The target is a bacterial thiamine pyrophosphate enzyme N-terminal TPP-binding domain-containing protein, possibly just one domain of it.

Target sequence: MVEKILDALNAHNINMATGVPDGWIVPIINGLSNDDRFDYIAAAREEECFGIAAGIAMSGKRVLVVMQNSGFLNSVGAYTTLCQKYQTPFVCLIAHRGGINDANGYDPNKYRSFEAITRGMNLFVHETTWETIATDIPKAMARSEGAGEPSFVTLTDRPAS

Starting minibinder: MLSRERRKEVVEAIVFQMQNVQRNAEDLKEQADDIDDPEEREKAKKKAEKTIKILSSIIDYLRKRYLGS

Folding the sequences together gives this model.
């Protein structure tokens, strides 16, 4: 499952990534960190990812950002300052925690706040699952480059146990 | 359609954030000397060195391309 995702990223020249771990995305982070085709830059805080991603995008390279929905909520100021003022295309993969499919992490206020805030910011958000993520991330990257702005892909299920 | 001055300000903020991450990677490289297992110590150092090198390359590009350095 993760290997298929990594192969798709490499096939589309998405060879750089940055993020902060979350239980739903840790398998992807581990795959990236252990595969020489990729450069994964771990951030101490989620807002740092947006400076890293903007810099990579402005250098003409593709980057995948990974974090939990609450991490984006903590990063809105950095995002608006760094990623909405110049052409910085990249894909941000969001573990969309707190909903009905997150039995151990049920937190409806976090889930709803992410939905409301991203809608209010007019962000381009596409839902994904572990089943379709290998197709959805390259599509989101193409959309991001065509629009000259980041695209968000929200992972709505946990990894298989 | 950003003016040159506004674009410069955005790039300076981006570089500042990337420099913070680079500084953290430099600290991790130094902390790796405290790892007892020699194999794990070298692995941690190489990972930090790669991060520092990548960030330096991008920062240098951004400064030359957008900041006139």
């Amino acid at each position: 499952m993760v290997e298929k995702i990594l192969d798709a990223l490499n096939a589309h020249n998405i060879n750089m990534a940055t993020g902060v771990p979350d239980g739903w995305i840790v398998p992807i982070i581990n795959g990236l960190s252990n595969d020489d085709r990729f450069d994964y830059i771990a951030a101490a805080r989620e807002e740092e990812c947006f400076g890293i991603a903007a810099g990579i995008a402005m250098s003409g390279k593709r980057v995948l950002v990974v974090m939990q929905n609450s991490g984006f909520l903590n990063s809105v100021g950095a995002y608006t300052t760094l990623c909405q003022k110049y052409q910085t295309p990249f894909v941000c993969l969001i573990a969309h925690r707190g909903g009905i499919n997150d039995a151990n992490g049920y937190d409806p206020n976090k889930y709803r706040s992410f939905e409301a805030i991203t809608r209010g910011m007019n962000l381009f958000v596409h839902e994904t699952t572990w089943e379709t993520i290998a197709t959805d991330i390259p599509k989101a990257m193409a959309r991001s480059e065509g629009a000259g702005e980041p695209s968000f892909v929200t992972l709505t299920d946990r990894p298989a146990s | 359609m950003l003016s040159r001055e506004r674009r410069k300000e955005v790039v300076e903020a981006i570089v500042f954030q990337m420099q913070n991450v680079q500084r953290n990677a430099e600290d991790l490289k130094e902390q790796a000397d405290d790892i007892d297992d020699p194999e794990e110590r070298e692995k941690a150092k190489k990972k930090a060195e790669k991060t520092i090198k990548i960030l330096s390359s991008i920062i240098d590009y951004l400064r030359k391309r957008y900041l006139g350095s």

All structures here were computed, and each effect reflects how a predicted interface was rated, not a measurement.

The variant R7→K/V21→L/L55→V was predicted to be severely damaging relative to the starting design, the initial parent. K7 lay against target Y86 as the arginine had. In helix 1, V21 had rested on target E48 and I52, whereas the longer L21 met I41 and I52. In helix 2, shortening L55 removed a faint contact with target I41. No single change could be blamed.

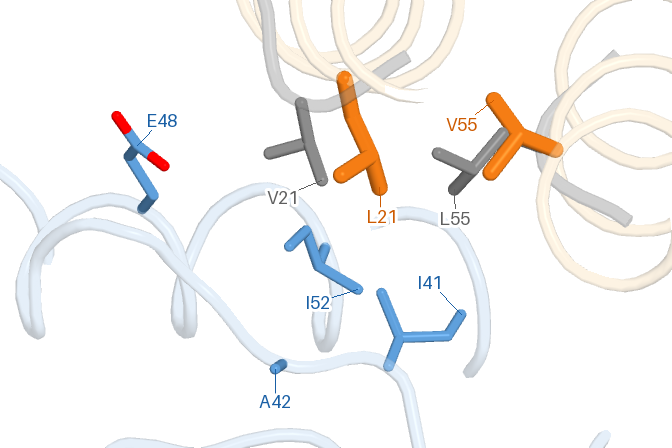
V21→L and L55→V near target I41, A42, E48 and I52, with old side chains in gray, new ones in orange and target residues in blue. Throughout, dashed lines are the polar contacts of just the one model drawn; the text counts only contacts that most of the models share.

With L2→I/V10→N/Y61→R, the modelled interaction got weaker. In the N-terminal loop, L2 had touched target K85 and Y86, but I2 only grazed Y86. N10 traded valine's contact with target K85 for a hydrogen bond to Y86, and R61 stayed on target S59 while bonding to its backbone. Binder R7 and I14 came away from target Y86 and L82, so the new polar contacts may not have repaid the lost packing.

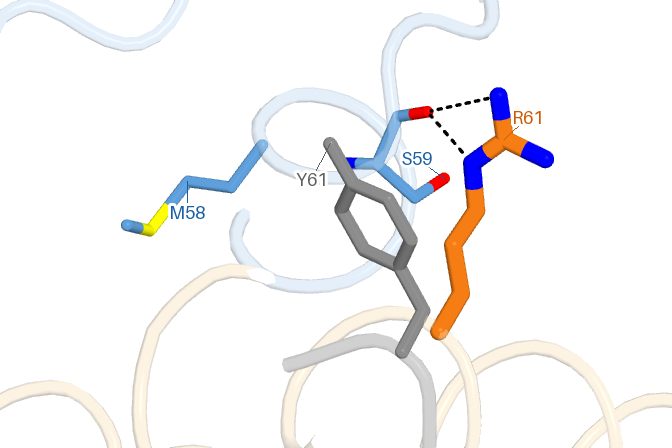
Y61→R beside target M58 and S59.

A13→G/Q17→Y had a positive predicted effect and became the parent. Position 13 only brushed target L82, before and after. Q17 had sat loosely near target E47, E48, G51 and L82, whereas Y17 settled against E47, E48 and L82. Binder K43 also gained a hydrogen bond to target N34. A broad ring filling an underused part of the surface is the likely explanation, although neither change was tried alone.

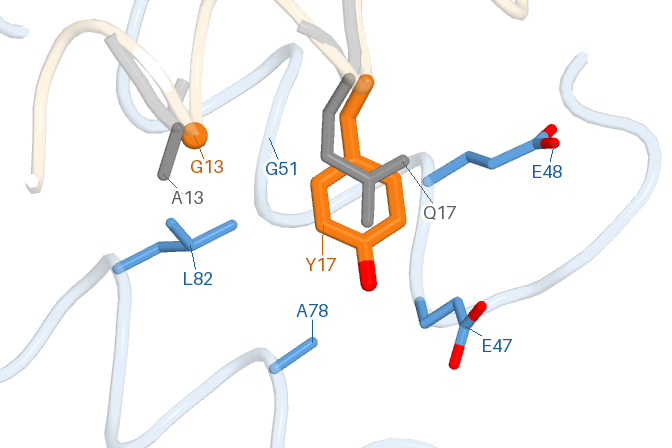
Q17→Y and A13→G with target E47, E48, G51, A78 and L82.

Y61→F was predicted to be tolerated, and the parent was kept. Either ring lay on target S59, suggesting that the tyrosine hydroxyl contributed little at this helix 2 position.

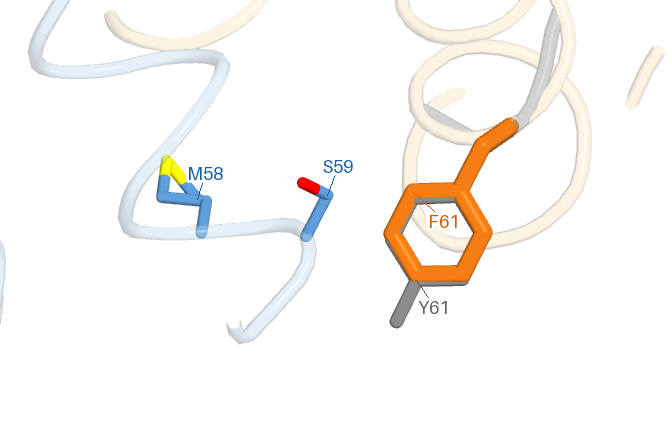
Y61→F next to target M58 and S59.

N24→H/K50→R/Y61→I left the modelled interaction about as strong as the parent's and was not adopted. H24 lost the asparagine's marginal contacts with target A44 and E48. R50 kept the positive charge and the salt bridge to target D39, and I61 still covered target S59, so an aromatic ring did not seem essential there.

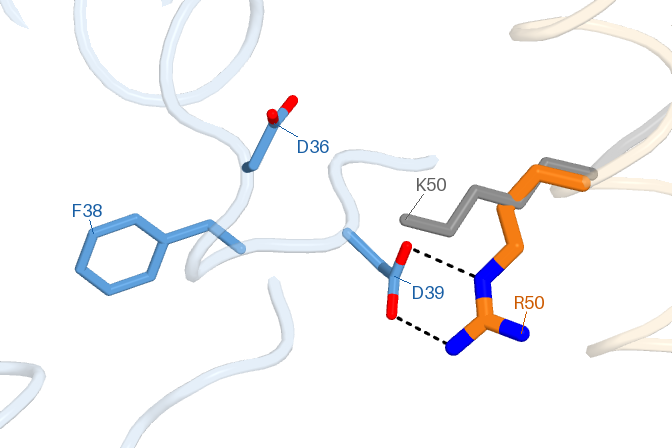
K50→R near target D36, F38 and D39.

The predicted effect of K47→V/Y61→N/Y66→V was strongly negative. V47 gave up a light touch on target S33, and N61 replaced ring packing on target S59 with a hydrogen bond. V66 still reached target M58, but binder V11 no longer did, and binder R7 and V10 lost contacts with target Y86. Shrinking both tyrosines may have unsettled this end of the interface.

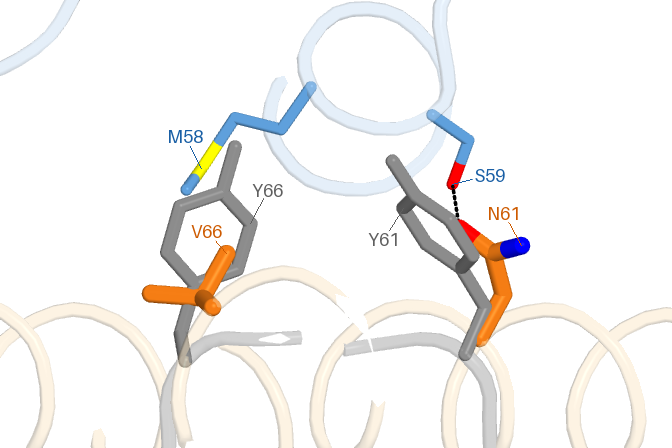
Y61→N and Y66→V by target M58 and S59.

R6→E made no appreciable difference to the prediction and was set aside. R6, early in helix 1, had only skimmed target Y86, and E6 had no stable partner, which fits a peripheral position. Binder R7 lost its backbone hydrogen bond to target Y86 without evident cost.

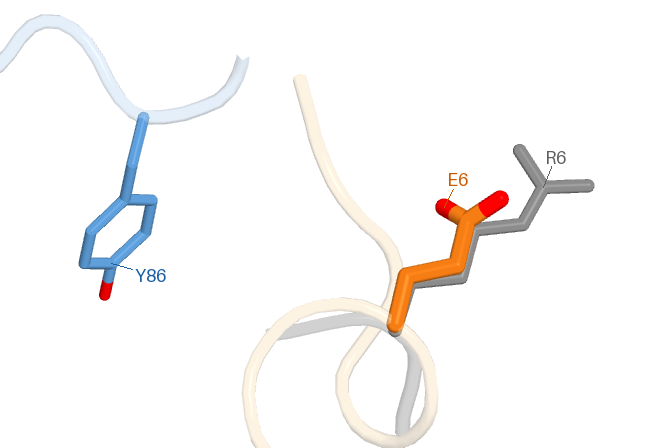
R6→E and target Y86.

V21→T/N24→E was predicted to be tolerated, leaving the parent in place. T21 stayed on target I52 but exchanged valine's packing on E48 for a hydrogen bond. E24 bonded to the backbone of target A44, which asparagine had hardly reached, while bringing its negative charge close to E48. Gains and losses may have offset each other.

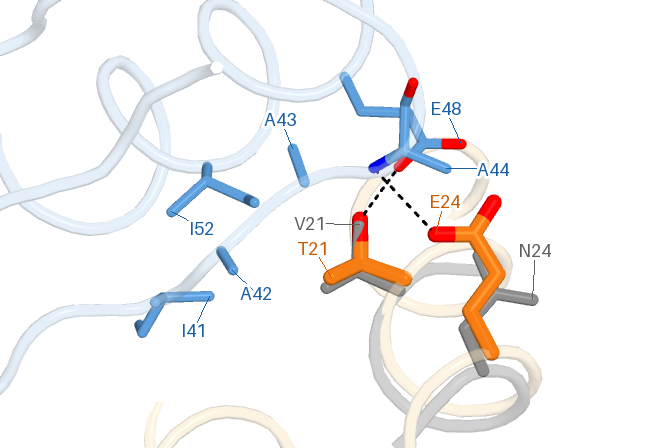
V21→T and N24→E with target I41, A42, A43, A44, E48 and I52.

The modelled interaction weakened with V10→F/I58→L/Y61→L. F10 kept valine's contacts with target L82 and Y86 and extended to M58 and T88. Binder position 58 shifted from target G55 to I56, and L61 remained on target S59. Hydrogen bonds to target Y86 and N34 disappeared. The large ring may have crowded a site suited to valine, though its effect was not isolated.

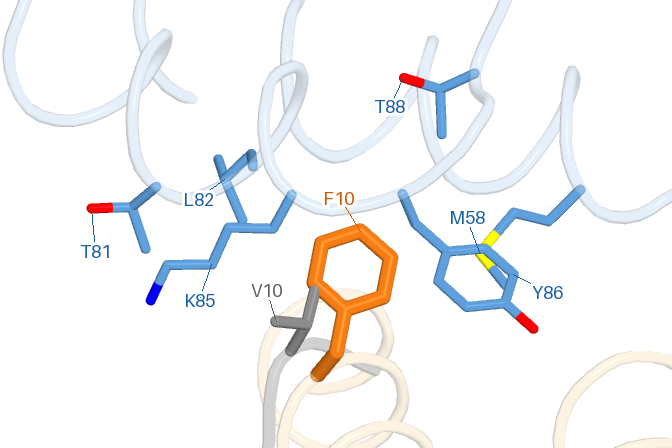
V10→F among target M58, T81, L82, K85, Y86 and T88.

R7→Q had a neutral predicted effect and was not kept. Glutamine preserved both the packing and the backbone hydrogen bond with target Y86, so this contact apparently did not need a positive charge.

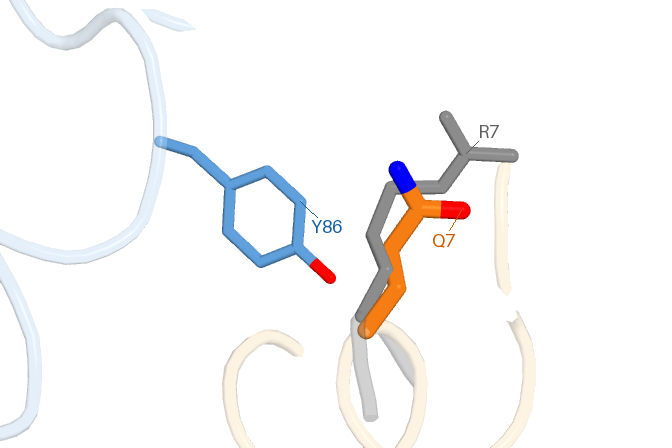
R7→Q against target Y86.

Y17→R/I54→V/L55→D was predicted to be highly damaging. In the parent, Y17 lay on target E47, E48 and L82, I54 lay on target D39, and L55 grazed target I41. The variant could not be placed reliably on the target, so its contacts are unknown. Losing the ring or putting a charge at a hydrophobic position could each have contributed.

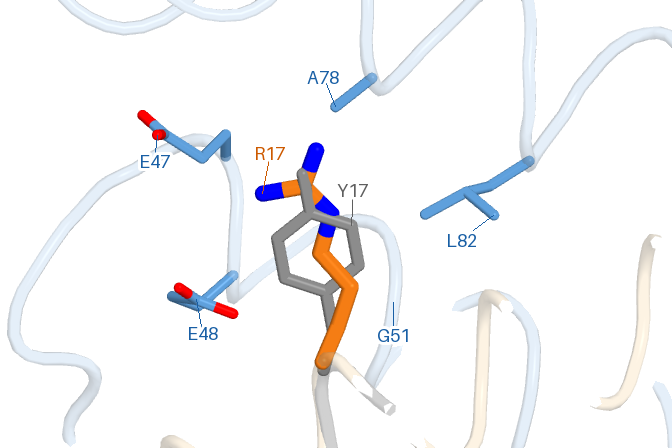
Y17→R with target E47, E48, G51, A78 and L82.

For I54→P, the predicted effect was negative. Proline retained the contact with target D39 and added I41, but in helix 1, binder V10 and I14 lost their packing on target Y86 and L82. Proline cannot donate a helical backbone hydrogen bond, so it may have distorted helix 2 and shifted the whole binder.

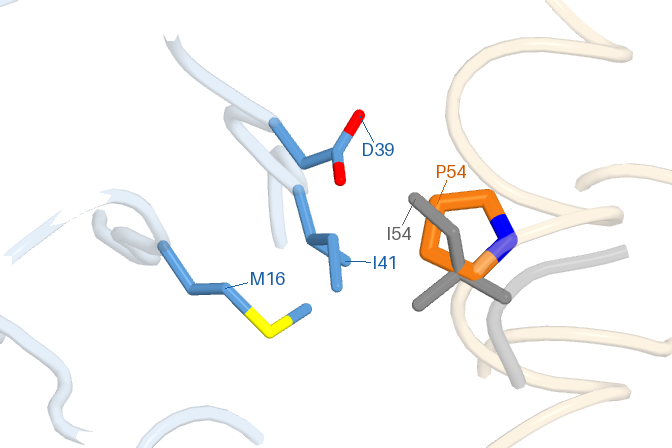
I54→P near target M16, D39 and I41.

M18→A/K43→M/Y66→F weakened the modelled interaction. A18 scarcely reached target I52, which methionine had covered, and M43 could not make lysine's hydrogen bond to target N34. F66 stayed on target M58. Lost hydrophobic bulk at position 18 is a plausible cause, since the N34 bond had also vanished in a tolerated variant.

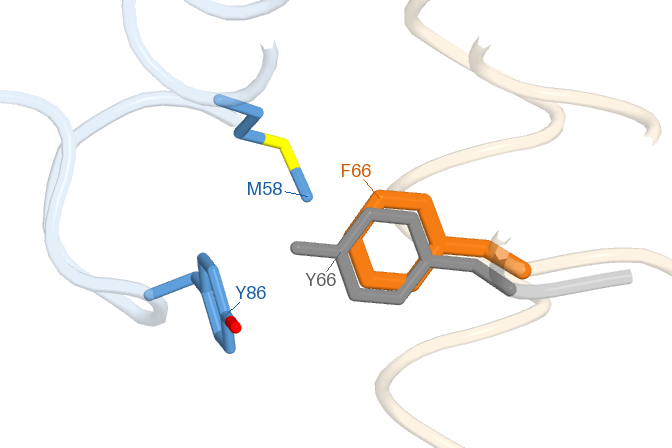
Y66→F beside target M58 and Y86.

I14→Y/V21→I had a large negative predicted effect. I14 had fitted against target A54 and L82; tyrosine spread onto G51, G55 and M58 as well and bonded to the L82 backbone. I21 added target A43 to valine's contacts. Meanwhile, helix 2 lost contacts with target N34, D39 and G55, suggesting that extra bulk on helix 1 levered it away.

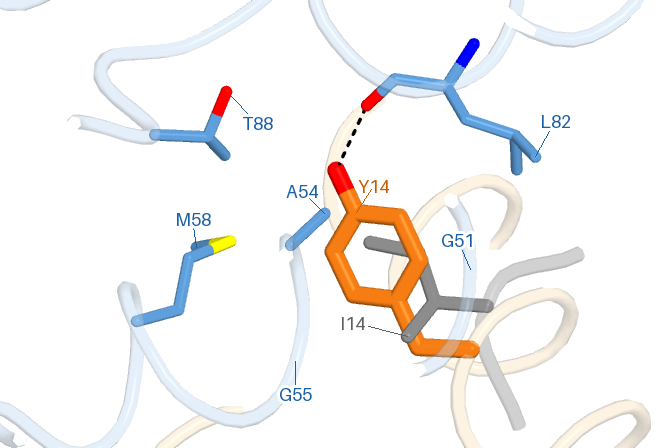
I14→Y among target G51, A54, G55, M58, L82 and T88.

The modelled interaction got much weaker with L62→Y. The leucine, late in helix 2, had touched target G55 and M58 only lightly, yet the tyrosine variant had no dependable binding geometry. There may be no room for a ring here, either against the target or between the binder's helices.

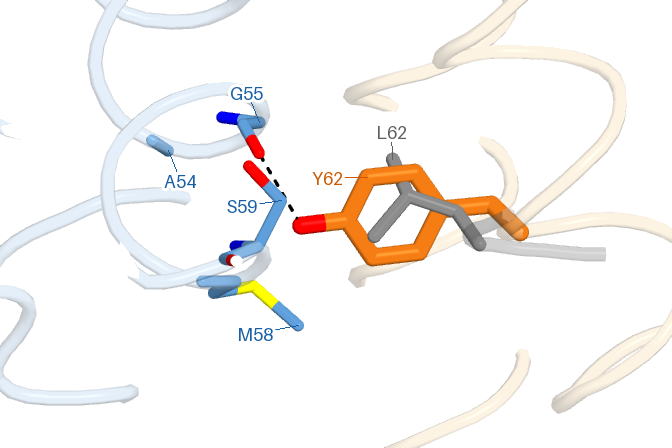
L62→Y by target A54, G55, M58 and S59.

R6→Y/K43→S/Y61→N was predicted to be damaging. Y6 gained packing and a hydrogen bond with target K85, but S43 lost the bond to target N34 and N61 came off target S59. The new contact at the edge apparently did not make up for these losses.

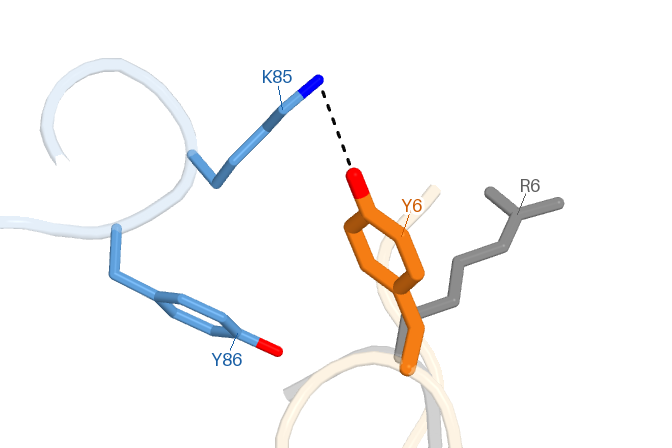
R6→Y near target K85 and Y86.

N24→E alone was predicted to be advantageous and was carried into the parent. Where asparagine had barely met target A44, the longer glutamate packed against it and accepted a hydrogen bond from its backbone. That evidently outweighed any repulsion from target E48. It also suggests that V21→T had cancelled the benefit when the two were combined.

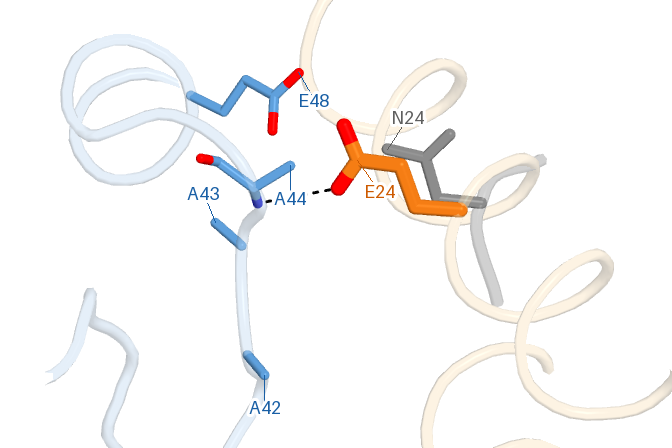
N24→E with target A42, A43, A44 and E48.

L2→N/R7→L/I58→L strengthened the modelled interaction and became the new parent. Position 2 had no lasting target contact before or after. L7 kept the packing and backbone hydrogen bond with target Y86, offering its ring a nonpolar neighbour. L58 moved from target G55 to the hydrophobic I56, and binder Y17 gained target G51. Credit could not be assigned, particularly as I58→L had also appeared in a damaging variant.

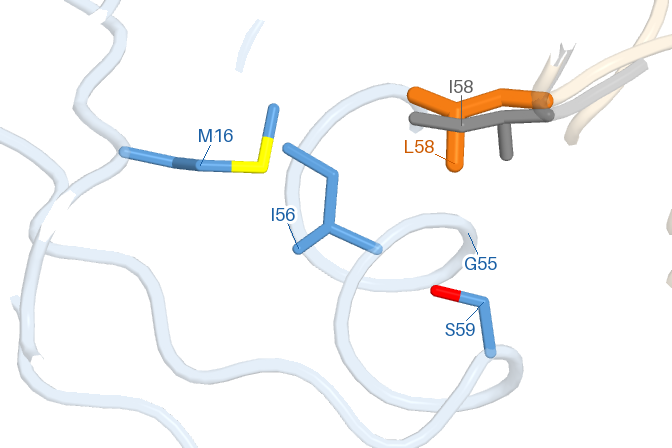
I58→L near target M16, G55, I56 and S59.

E24→I was predicted to be damaging. Isoleucine removed the like charge beside target E48, but it could not bond to the A44 backbone and only brushed either residue. Binder K43 also lost its bond to target N34. This supported the inference that glutamate's hydrogen bond was worth more than its charge cost.

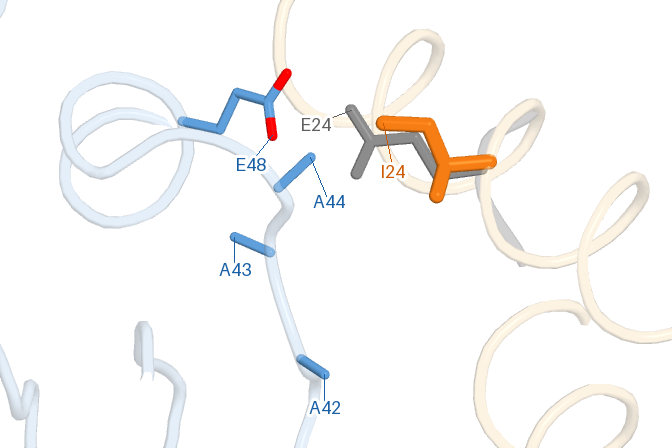
E24→I beside target A42, A43, A44 and E48.

The best design combined L2→N/R7→L/A13→G/Q17→Y/N24→E/I58→L. It had a confidently modelled interface and a far stronger predicted interaction than the starting design.

Final sequence: MNSRERLKEVVEGIVFYMQNVQREAEDLKEQADDIDDPEEREKAKKKAEKTIKILSSLIDYLRKRYLGS

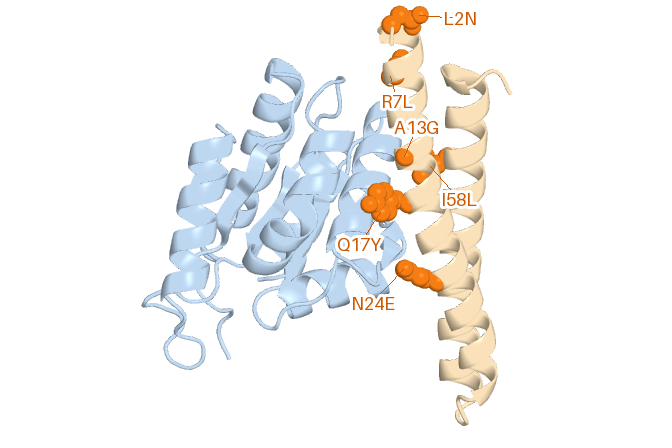
The final complex, with the target in pale blue, the binder in pale orange and side chains that differ from the start as orange spheres.

For this target, the predictions favor a closely fitted, mostly hydrophobic face on helix 1. Binder L7 and V10 meet target Y86, V11 meets M58, I14 meets A54 and L82, and M18 and V21 cover I52. A tyrosine at binder position 17 spans target E47, E48, G51, A78 and L82, and a glutamate at 24 reaches the target A44 backbone.

On helix 2, they favor a positive side chain at 50 for target D39, a helix-compatible residue at 54, and nonpolar packing from 58, 61 and 66 onto target I56, S59 and M58, respectively. Binder K43 adds a hydrogen bond to target N34, though some tolerated variants lacked it.

The predictions argue against proline at binder position 54, tyrosine at 62 and isoleucine at 24. Less certainly, because the changes came in groups, they disfavor rings at 10 and 14, larger side chains at 21, truncation of 18, and asparagine or arginine at 61. Added contacts often came with a weaker modelled interaction when existing ones were displaced.